Researcher: The target is a CYTH domain-containing protein from Latilactobacillus fuchuensis.

Target sequence: MTQTTEREFKTLITKAQFNQIKNEHPTALTVHQTNYYFELPDQQLRQQGLALRIRQFAADAEQTLKVPTNSAQRTLIEITEPLSLDVAEQLVQQQTIQPDGPIMTYFNEQALNWPALTIWGYSTTERTIFNAPQGQLMLDQTSFPDQFVDYELELEVTDFQTARPYFEQLVQHYSIKLTPVINKIQRASQHQAH

Starting minibinder: MTFATINIELDDNTAVIARFADLPGAENPADARARVRIDIKELDPETGKLRTRDTIEGEMPRPEAEALALEIIRLGIEL

Here is the predicted structure of the unmutated complex.
Amino acid sequence: MTQTTEREFKTLITKAQFNQIKNEHPTALTVHQTNYYFELPDQQLRQQGLALRIRQFAADAEQTLKVPTNSAQRTLIEITEPLSLDVAEQLVQQQTIQPDGPIMTYFNEQALNWPALTIWGYSTTERTIFNAPQGQLMLDQTSFPDQFVDYELELEVTDFQTARPYFEQLVQHYSIKLTPVINKIQRASQHQAH
Amino acid sequence: MTFATINIELDDNTAVIARFADLPGAENPADARARVRIDIKELDPETGKLRTRDTIEGEMPRPEAEALALEIIRLGIEL
Repeated sequence: MTQTTEREFKTLITKAQFNQIKNEHPTALTVHQTNYYFELPDQQLRQQGLALRIRQFAADAEQTLKVPTNSAQRTLIEITEPLSLDVAEQLVQQQTIQPDGPIMTYFNEQALNWPALTIWGYSTTERTIFNAPQGQLMLDQTSFPDQFVDYELELEVTDFQTARPYFEQLVQHYSIKLTPVINKIQRASQHQAH
Repeated sequence: MTFATINIELDDNTAVIARFADLPGAENPADARARVRIDIKELDPETGKLRTRDTIEGEMPRPEAEALALEIIRLGIEL
């Protein structure tokens, strides 16, 4: 049985490696996004395993609630509601979410005090996407409120059997030290404004 | 226009994605209707990718679609 998932290979890289890879690959698509991360007092969302964000793109936006499940085997429900940029900008300024949807209904049913929401952090990512011989490469440059910047290399997998050797070749070619990528919300917590 | 998407990852091999979209044409908000599309995805052993196995699609009044979205969330939590 051959297993190919929508898995990604990813690693943090240095700025020098980022620039080298970007310079050595063909013209690519660039996507910008900013994530604003919400919380309730005393980390009430994190304590319940919840994560709430507004994400802004170039032309549109969305709000997303991640909800844990009772299952020991796995754990992800994502509820996503589209927003216009104008609405998203207003919501971010007001530190709240759009009412009248499944996310707000979930908050009300769980008696979560949504008026007490605040934005505790954000991250801005420029993603550059390249076509490579064996798949699609992505370079992420992410900045945080404290002006820290990090760099990621990702390979989006369509066939795991061919993608792993290719990723290993990239790592060797660019002398990359494989470095686990913690998620952006965790990185944002480490890089809040001073 | 899609107003909500609920993605439930059941395990590494299966997922359920429910999309909720407004349907045009209602002059009164009270007559608004929605389309719901539920895709059940399972791992395809031949390719190793998650593929849509089944699709369930329908229309309903907008308030019923909102209630269905919440019920899908509740069921996903209990799985």

Modeller: All structures and binding outcomes here come from computer predictions of the complex, not from measurements.

Researcher: What does G48L do, in the binder's fourth strand?

Modeller: Computed binding stays about level. The glycine has no consistent contact, while leucine rests against target F160, and binder D12 gains a salt bridge to target R74. Neither addition brings a clear benefit, so the starting sequence remains the working design.

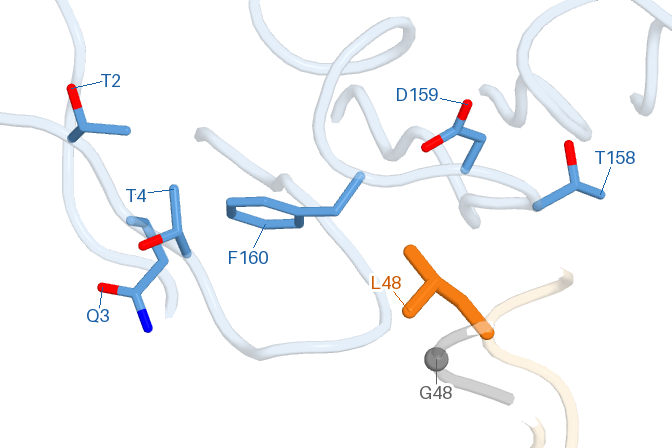
G48L near target T158, D159 and F160, with the old side chain in gray, the new one in orange and target residues in blue. Throughout, dashed lines are the polar contacts of just the one model drawn; some don't hold up in repeat predictions, and the text doesn't count them.

Researcher: And T2V/K49Y, in the first and fourth strands?

Modeller: Computed binding goes down, and the pair is dropped. Binder position 2 only grazes target P82 with either side chain. Tyrosine keeps the lysine's packing against target T158 and adds hydrogen bonds to that residue and the target's V157 backbone, but binder E9 stops packing against target L76. The contacts don't settle which mutation is responsible.

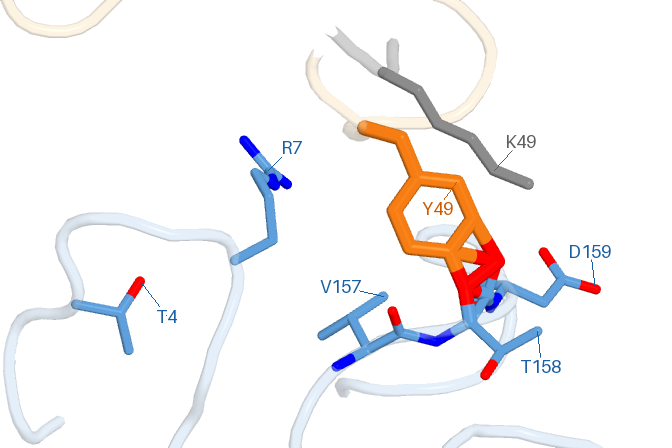
K49Y beside target V157, T158 and D159.

Researcher: How does A4E/E9Y fare, with both mutations in the first strand?

Modeller: Computed binding falls sharply, and the candidate is discarded. It has no reliable predicted placement on the target. In the working design, A4 sits against target P102, while E9 pairs its backbone with target L76, packs against it and hydrogen-bonds to target R74. A charge beside the proline or a bulky ring at position 9 might disrupt this strand, but the two effects can't be separated.

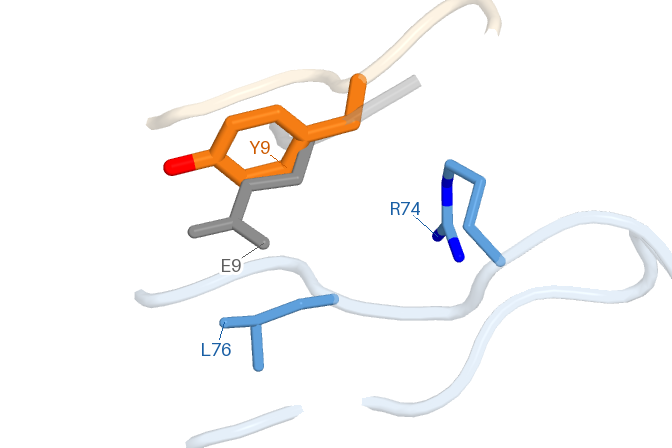
E9Y laid onto the earlier design's pose, with target R74 and L76.

Researcher: What about E9I alone?

Modeller: It lowers computed binding, so the glutamate stays. Isoleucine preserves the backbone pairing with target L76 but loses the packing there and the backbone hydrogen bond to target R74. An acidic side chain may suit the neighbourhood of that arginine better than a hydrophobic one.

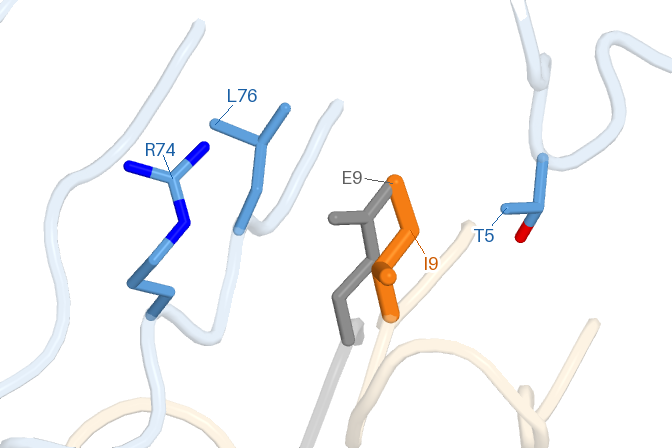
E9I with target T5, R74 and L76.

Researcher: What happens with G48R?

Modeller: There is no real change in computed binding, and it isn't kept. Where glycine has no regular partner, arginine brings a positive charge close to target R7. Like charges repel, but a long, flexible side chain may have enough freedom to limit the cost.

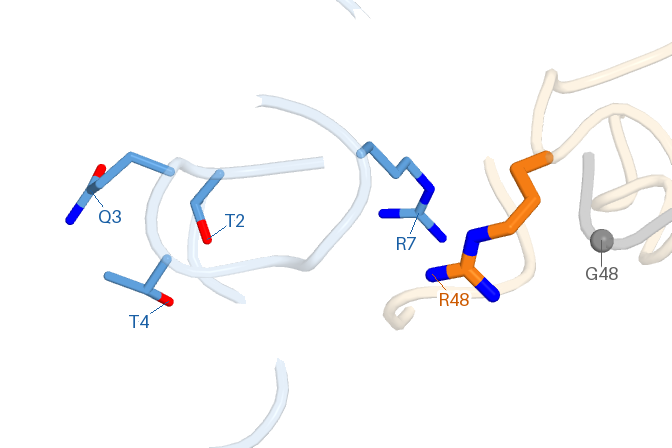
G48R near target T4 and R7.

Researcher: And D11N, at the end of the first strand?

Modeller: Computed binding holds steady. Aspartate and asparagine both just brush target Q73 and R74, which suggests this charge contributes little. The working design keeps D11.

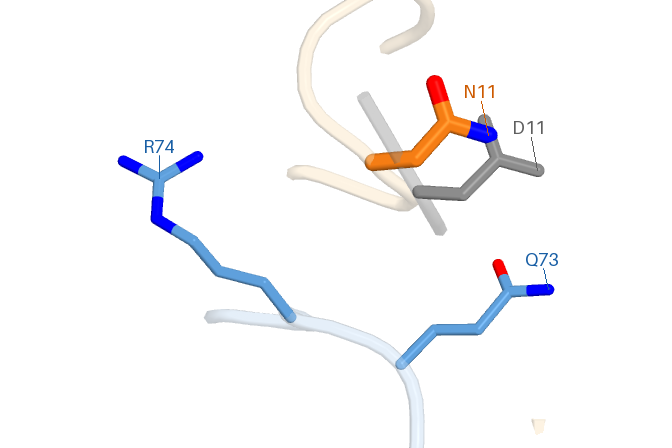
D11N beside target Q73 and R74.

Researcher: What comes of N7S/E78D, in the first strand and the helix?

Modeller: The candidate leaves computed binding much the same and isn't adopted. Binder position 7 pairs with target E78 through the backbone, which serine does just as asparagine does. The binder's D78 turns a glancing contact with target N70 into a hydrogen bond, and its G48 gains a backbone bond to target T158. Those gains may be offset by binder E9 and K49 losing their packing against target L76 and T158, respectively.

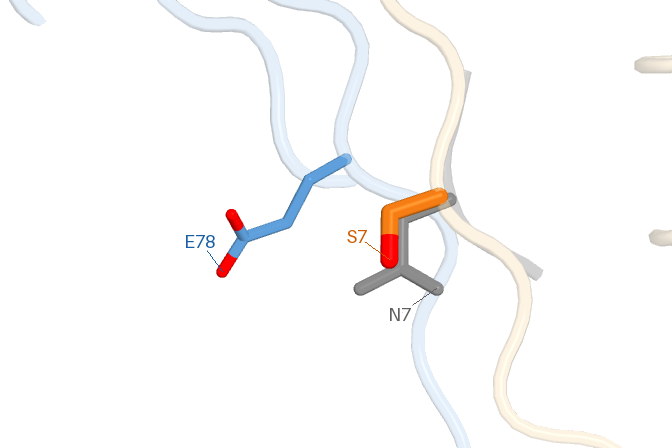
N7S opposite target E78.

Researcher: How about I6Y, in the middle of the first strand?

Modeller: Down goes computed binding, by a large margin, so I6 stays. The isoleucine packs against target I79, whereas the tyrosine candidate can't be placed on the target with confidence. Position 6 lies between two residues that pair with the target's strand, and a large ring with a polar tip probably doesn't fit there.

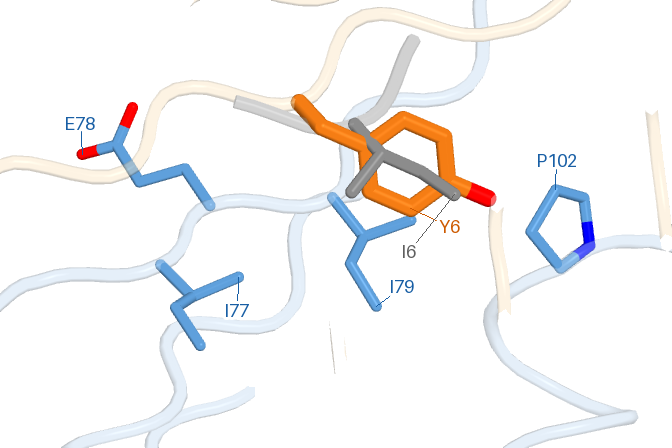
I6Y with target I77, E78, I79 and P102.

Researcher: What does E9D/I77K give, changing the first strand and the helix?

Modeller: Computed binding is essentially unchanged, and neither mutation is kept. Lysine retains the isoleucine's packing against target V67 and backbone bonds to target N70, and adds a hydrogen bond to target Y106. Aspartate keeps only the backbone pairing with target L76, just as I9 does. Retaining the negative charge may help, or the lysine may be making up for a loss.

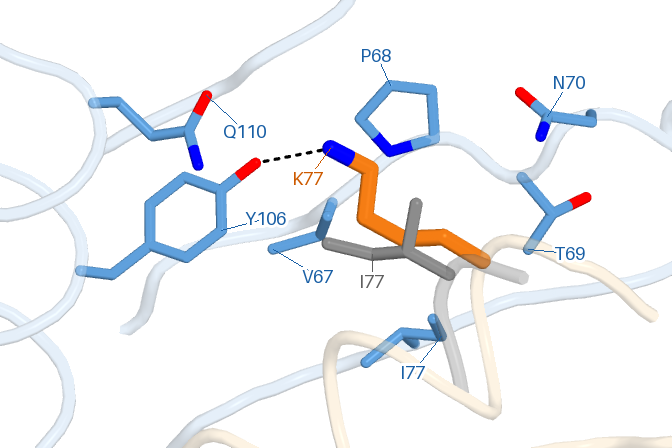
I77K with target V67, N70 and Y106.

Researcher: And E9V/K49R?

Modeller: This pair reduces computed binding and is set aside. The predicted arrangement is too uncertain to say what replaces the contacts of binder E9 with target R74 and L76, or of binder K49 with target T158. The result resembles E9I, another branched hydrophobic replacement, although the arginine could also contribute.

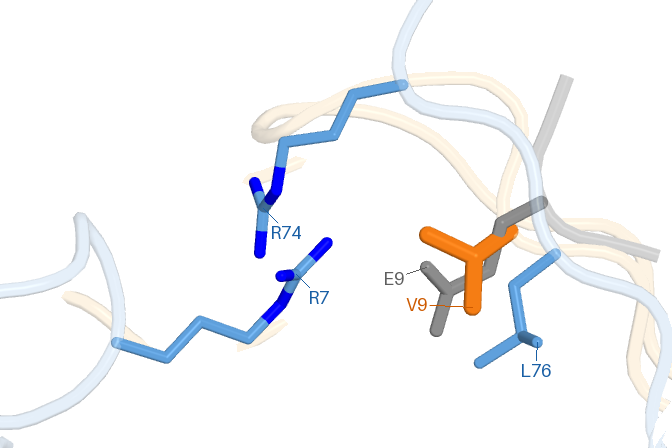
E9V with target R7, R74 and L76.

Researcher: What about I77W, near the end of the helix?

Modeller: Computed binding drops, so tryptophan isn't kept. The ring packs against target T69, N70 and Q110, but the isoleucine's contact with target V67 and one backbone bond to N70 disappear. Binder L70 also loses its packing against target E109. The ring seems too bulky to sit where isoleucine does.

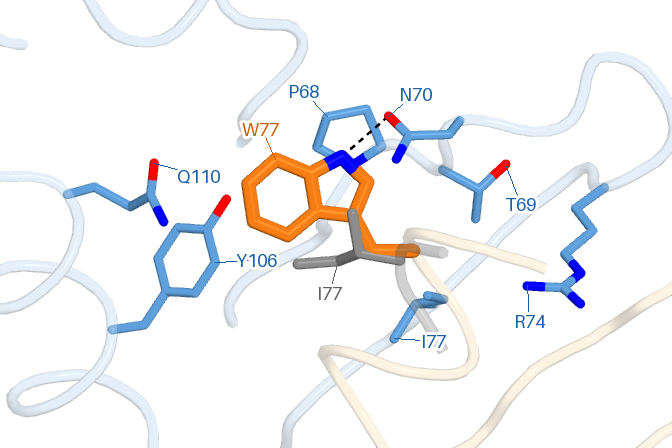
I77W among target T69, N70, Y106 and Q110.

Researcher: How does L10I/I77Q do, in the first strand and the helix?

Modeller: Computed binding goes up a great deal, and this becomes the working design. Glutamine keeps the packing against target V67 and the backbone bonds to target N70, while its amide adds a hydrogen bond to the target's P68 backbone. A slim side chain with a polar tip plausibly suits this loop. Binder position 10 goes from skimming target R74 to skimming both Q73 and R74. The glutamine offers the clearer explanation, but the gain belongs to the pair.

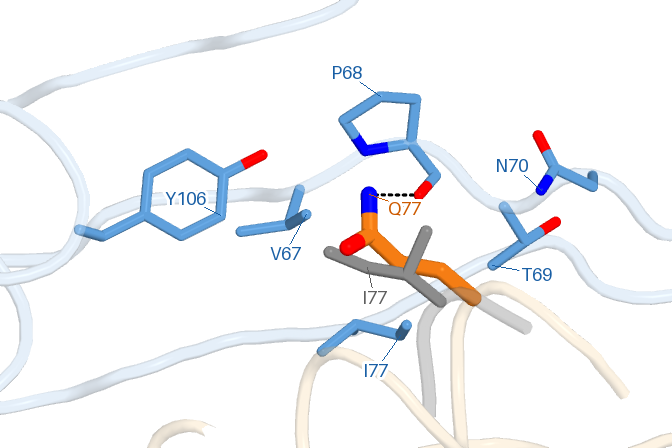
I77Q with target V67, P68, N70 and Y106.

Researcher: From there, what does Q77M do?

Modeller: Computed binding goes down, and Q77 stays. Methionine is similar in length and packs against target V67 and Y106, but the hydrogen bond to target P68 is lost, along with one backbone bond to target N70. This supports a role for the amide that extra hydrophobic contact doesn't replace.

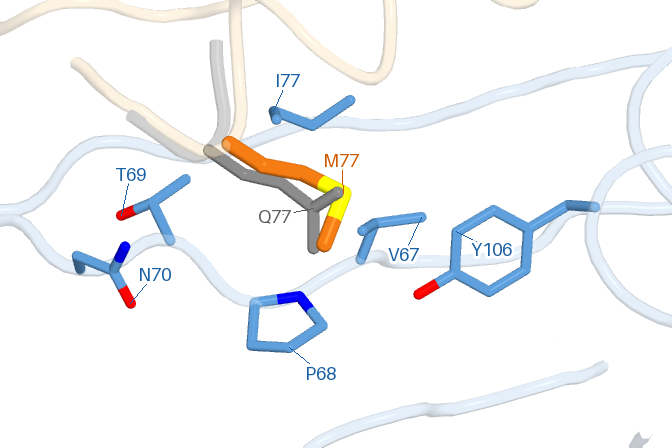
Q77M with target V67, P68, N70 and Y106.

Researcher: And L70M, further back along the helix?

Modeller: It raises computed binding and joins the working design. Leucine packs against target T105 and Y106, and methionine reaches target P102 as well. Binder Q77 also gains a hydrogen bond to target Y106, although binder I6 and A69 lose their packing against target I79 and P102, respectively. The longer, unbranched side chain probably follows the surface of the target's helix better.

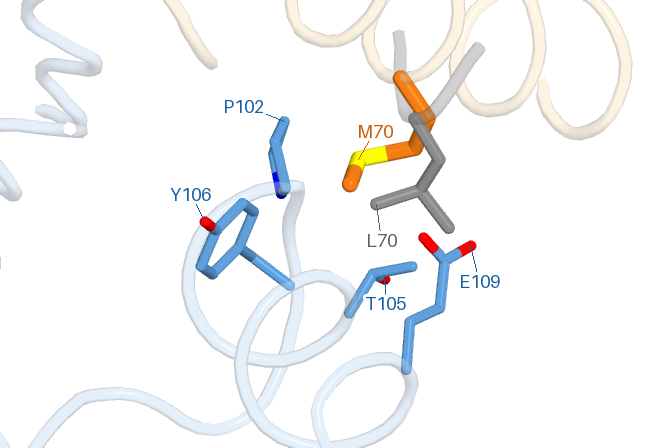
L70M against target P102, T105, Y106 and E109.

Researcher: What about T47V, in the loop before the fourth strand?

Modeller: Computed binding hardly moves, so T47 remains. Threonine lightly touches target T158 and D159, while valine, with a methyl in place of the hydroxyl, packs against T158. That closer contact apparently adds little.

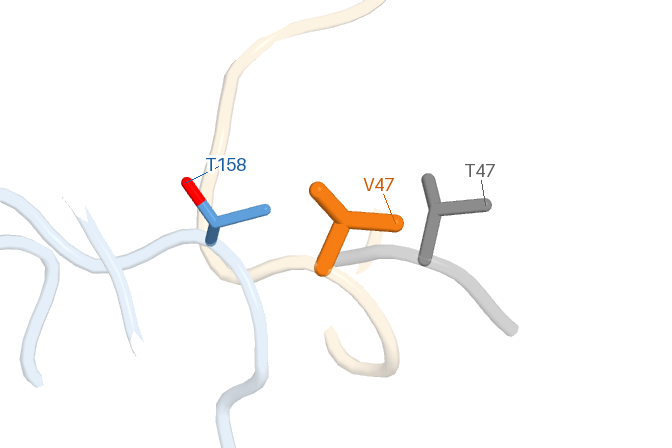
T47V beside target T158.

Researcher: And G76A, in the helix?

Modeller: Computed binding comes out about the same, and G76 is retained. Glycine has only marginal contact with target T69 and I77, and alanine's methyl settles against that isoleucine. There seems to be room for it, but no clear reward.

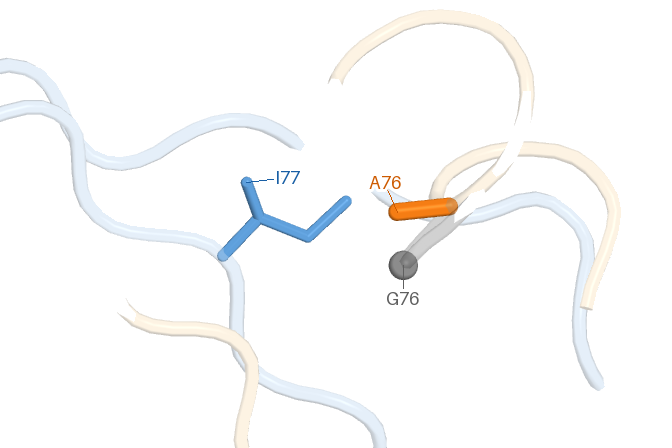
G76A beside target I77.

Researcher: Which design is best overall?

Modeller: The one carrying L10I/L70M/I77Q. Its computed binding is far above the start's, and its interface is predicted with confidence.

Its sequence is: MTFATINIEIDDNTAVIARFADLPGAENPADARARVRIDIKELDPETGKLRTRDTIEGEMPRPEAEALAMEIIRLGQEL

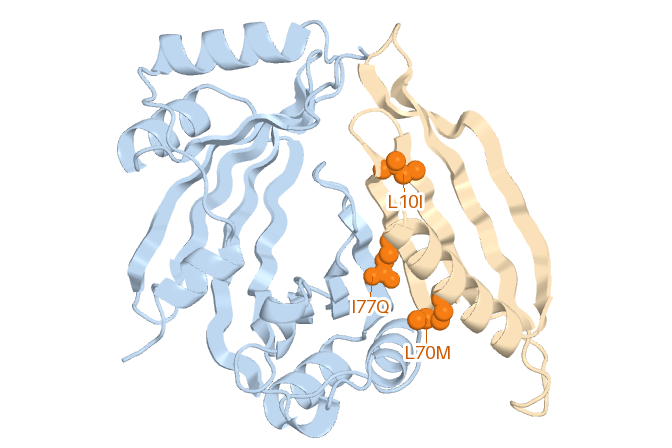
The whole final complex, with the target in pale blue, the binder in pale orange and side chains that differ from the start as orange spheres.

Researcher: What does this target want from a binder?

Modeller: The predictions favor a strand that pairs with the target's own, with binder T5, N7 and E9 making backbone bonds to target T80, E78 and L76. Binder A4 and I8 add compact hydrophobic packing against target P102 and I77. Position 6 does much better with isoleucine than tyrosine, and position 9 appears best kept acidic, since every candidate with a hydrophobic or aromatic residue there lowers computed binding.

On the binder's helix, the predictions favor flexible methionine at 70 against target P102, T105 and Y106, with I73 covering target I79 and Y106. At binder position 77 they favor glutamine, which packs against target V67 and hydrogen-bonds to target P68, N70 and Y106. It arrives together with I10, whose backbone bonds to target T75 in the final model. Tryptophan and methionine are best avoided at 77.

Binder L43, K49 and L50 extend the interface to target F160, T158 and R7, but added contacts from nearby positions 47 and 48 bring no predicted gain.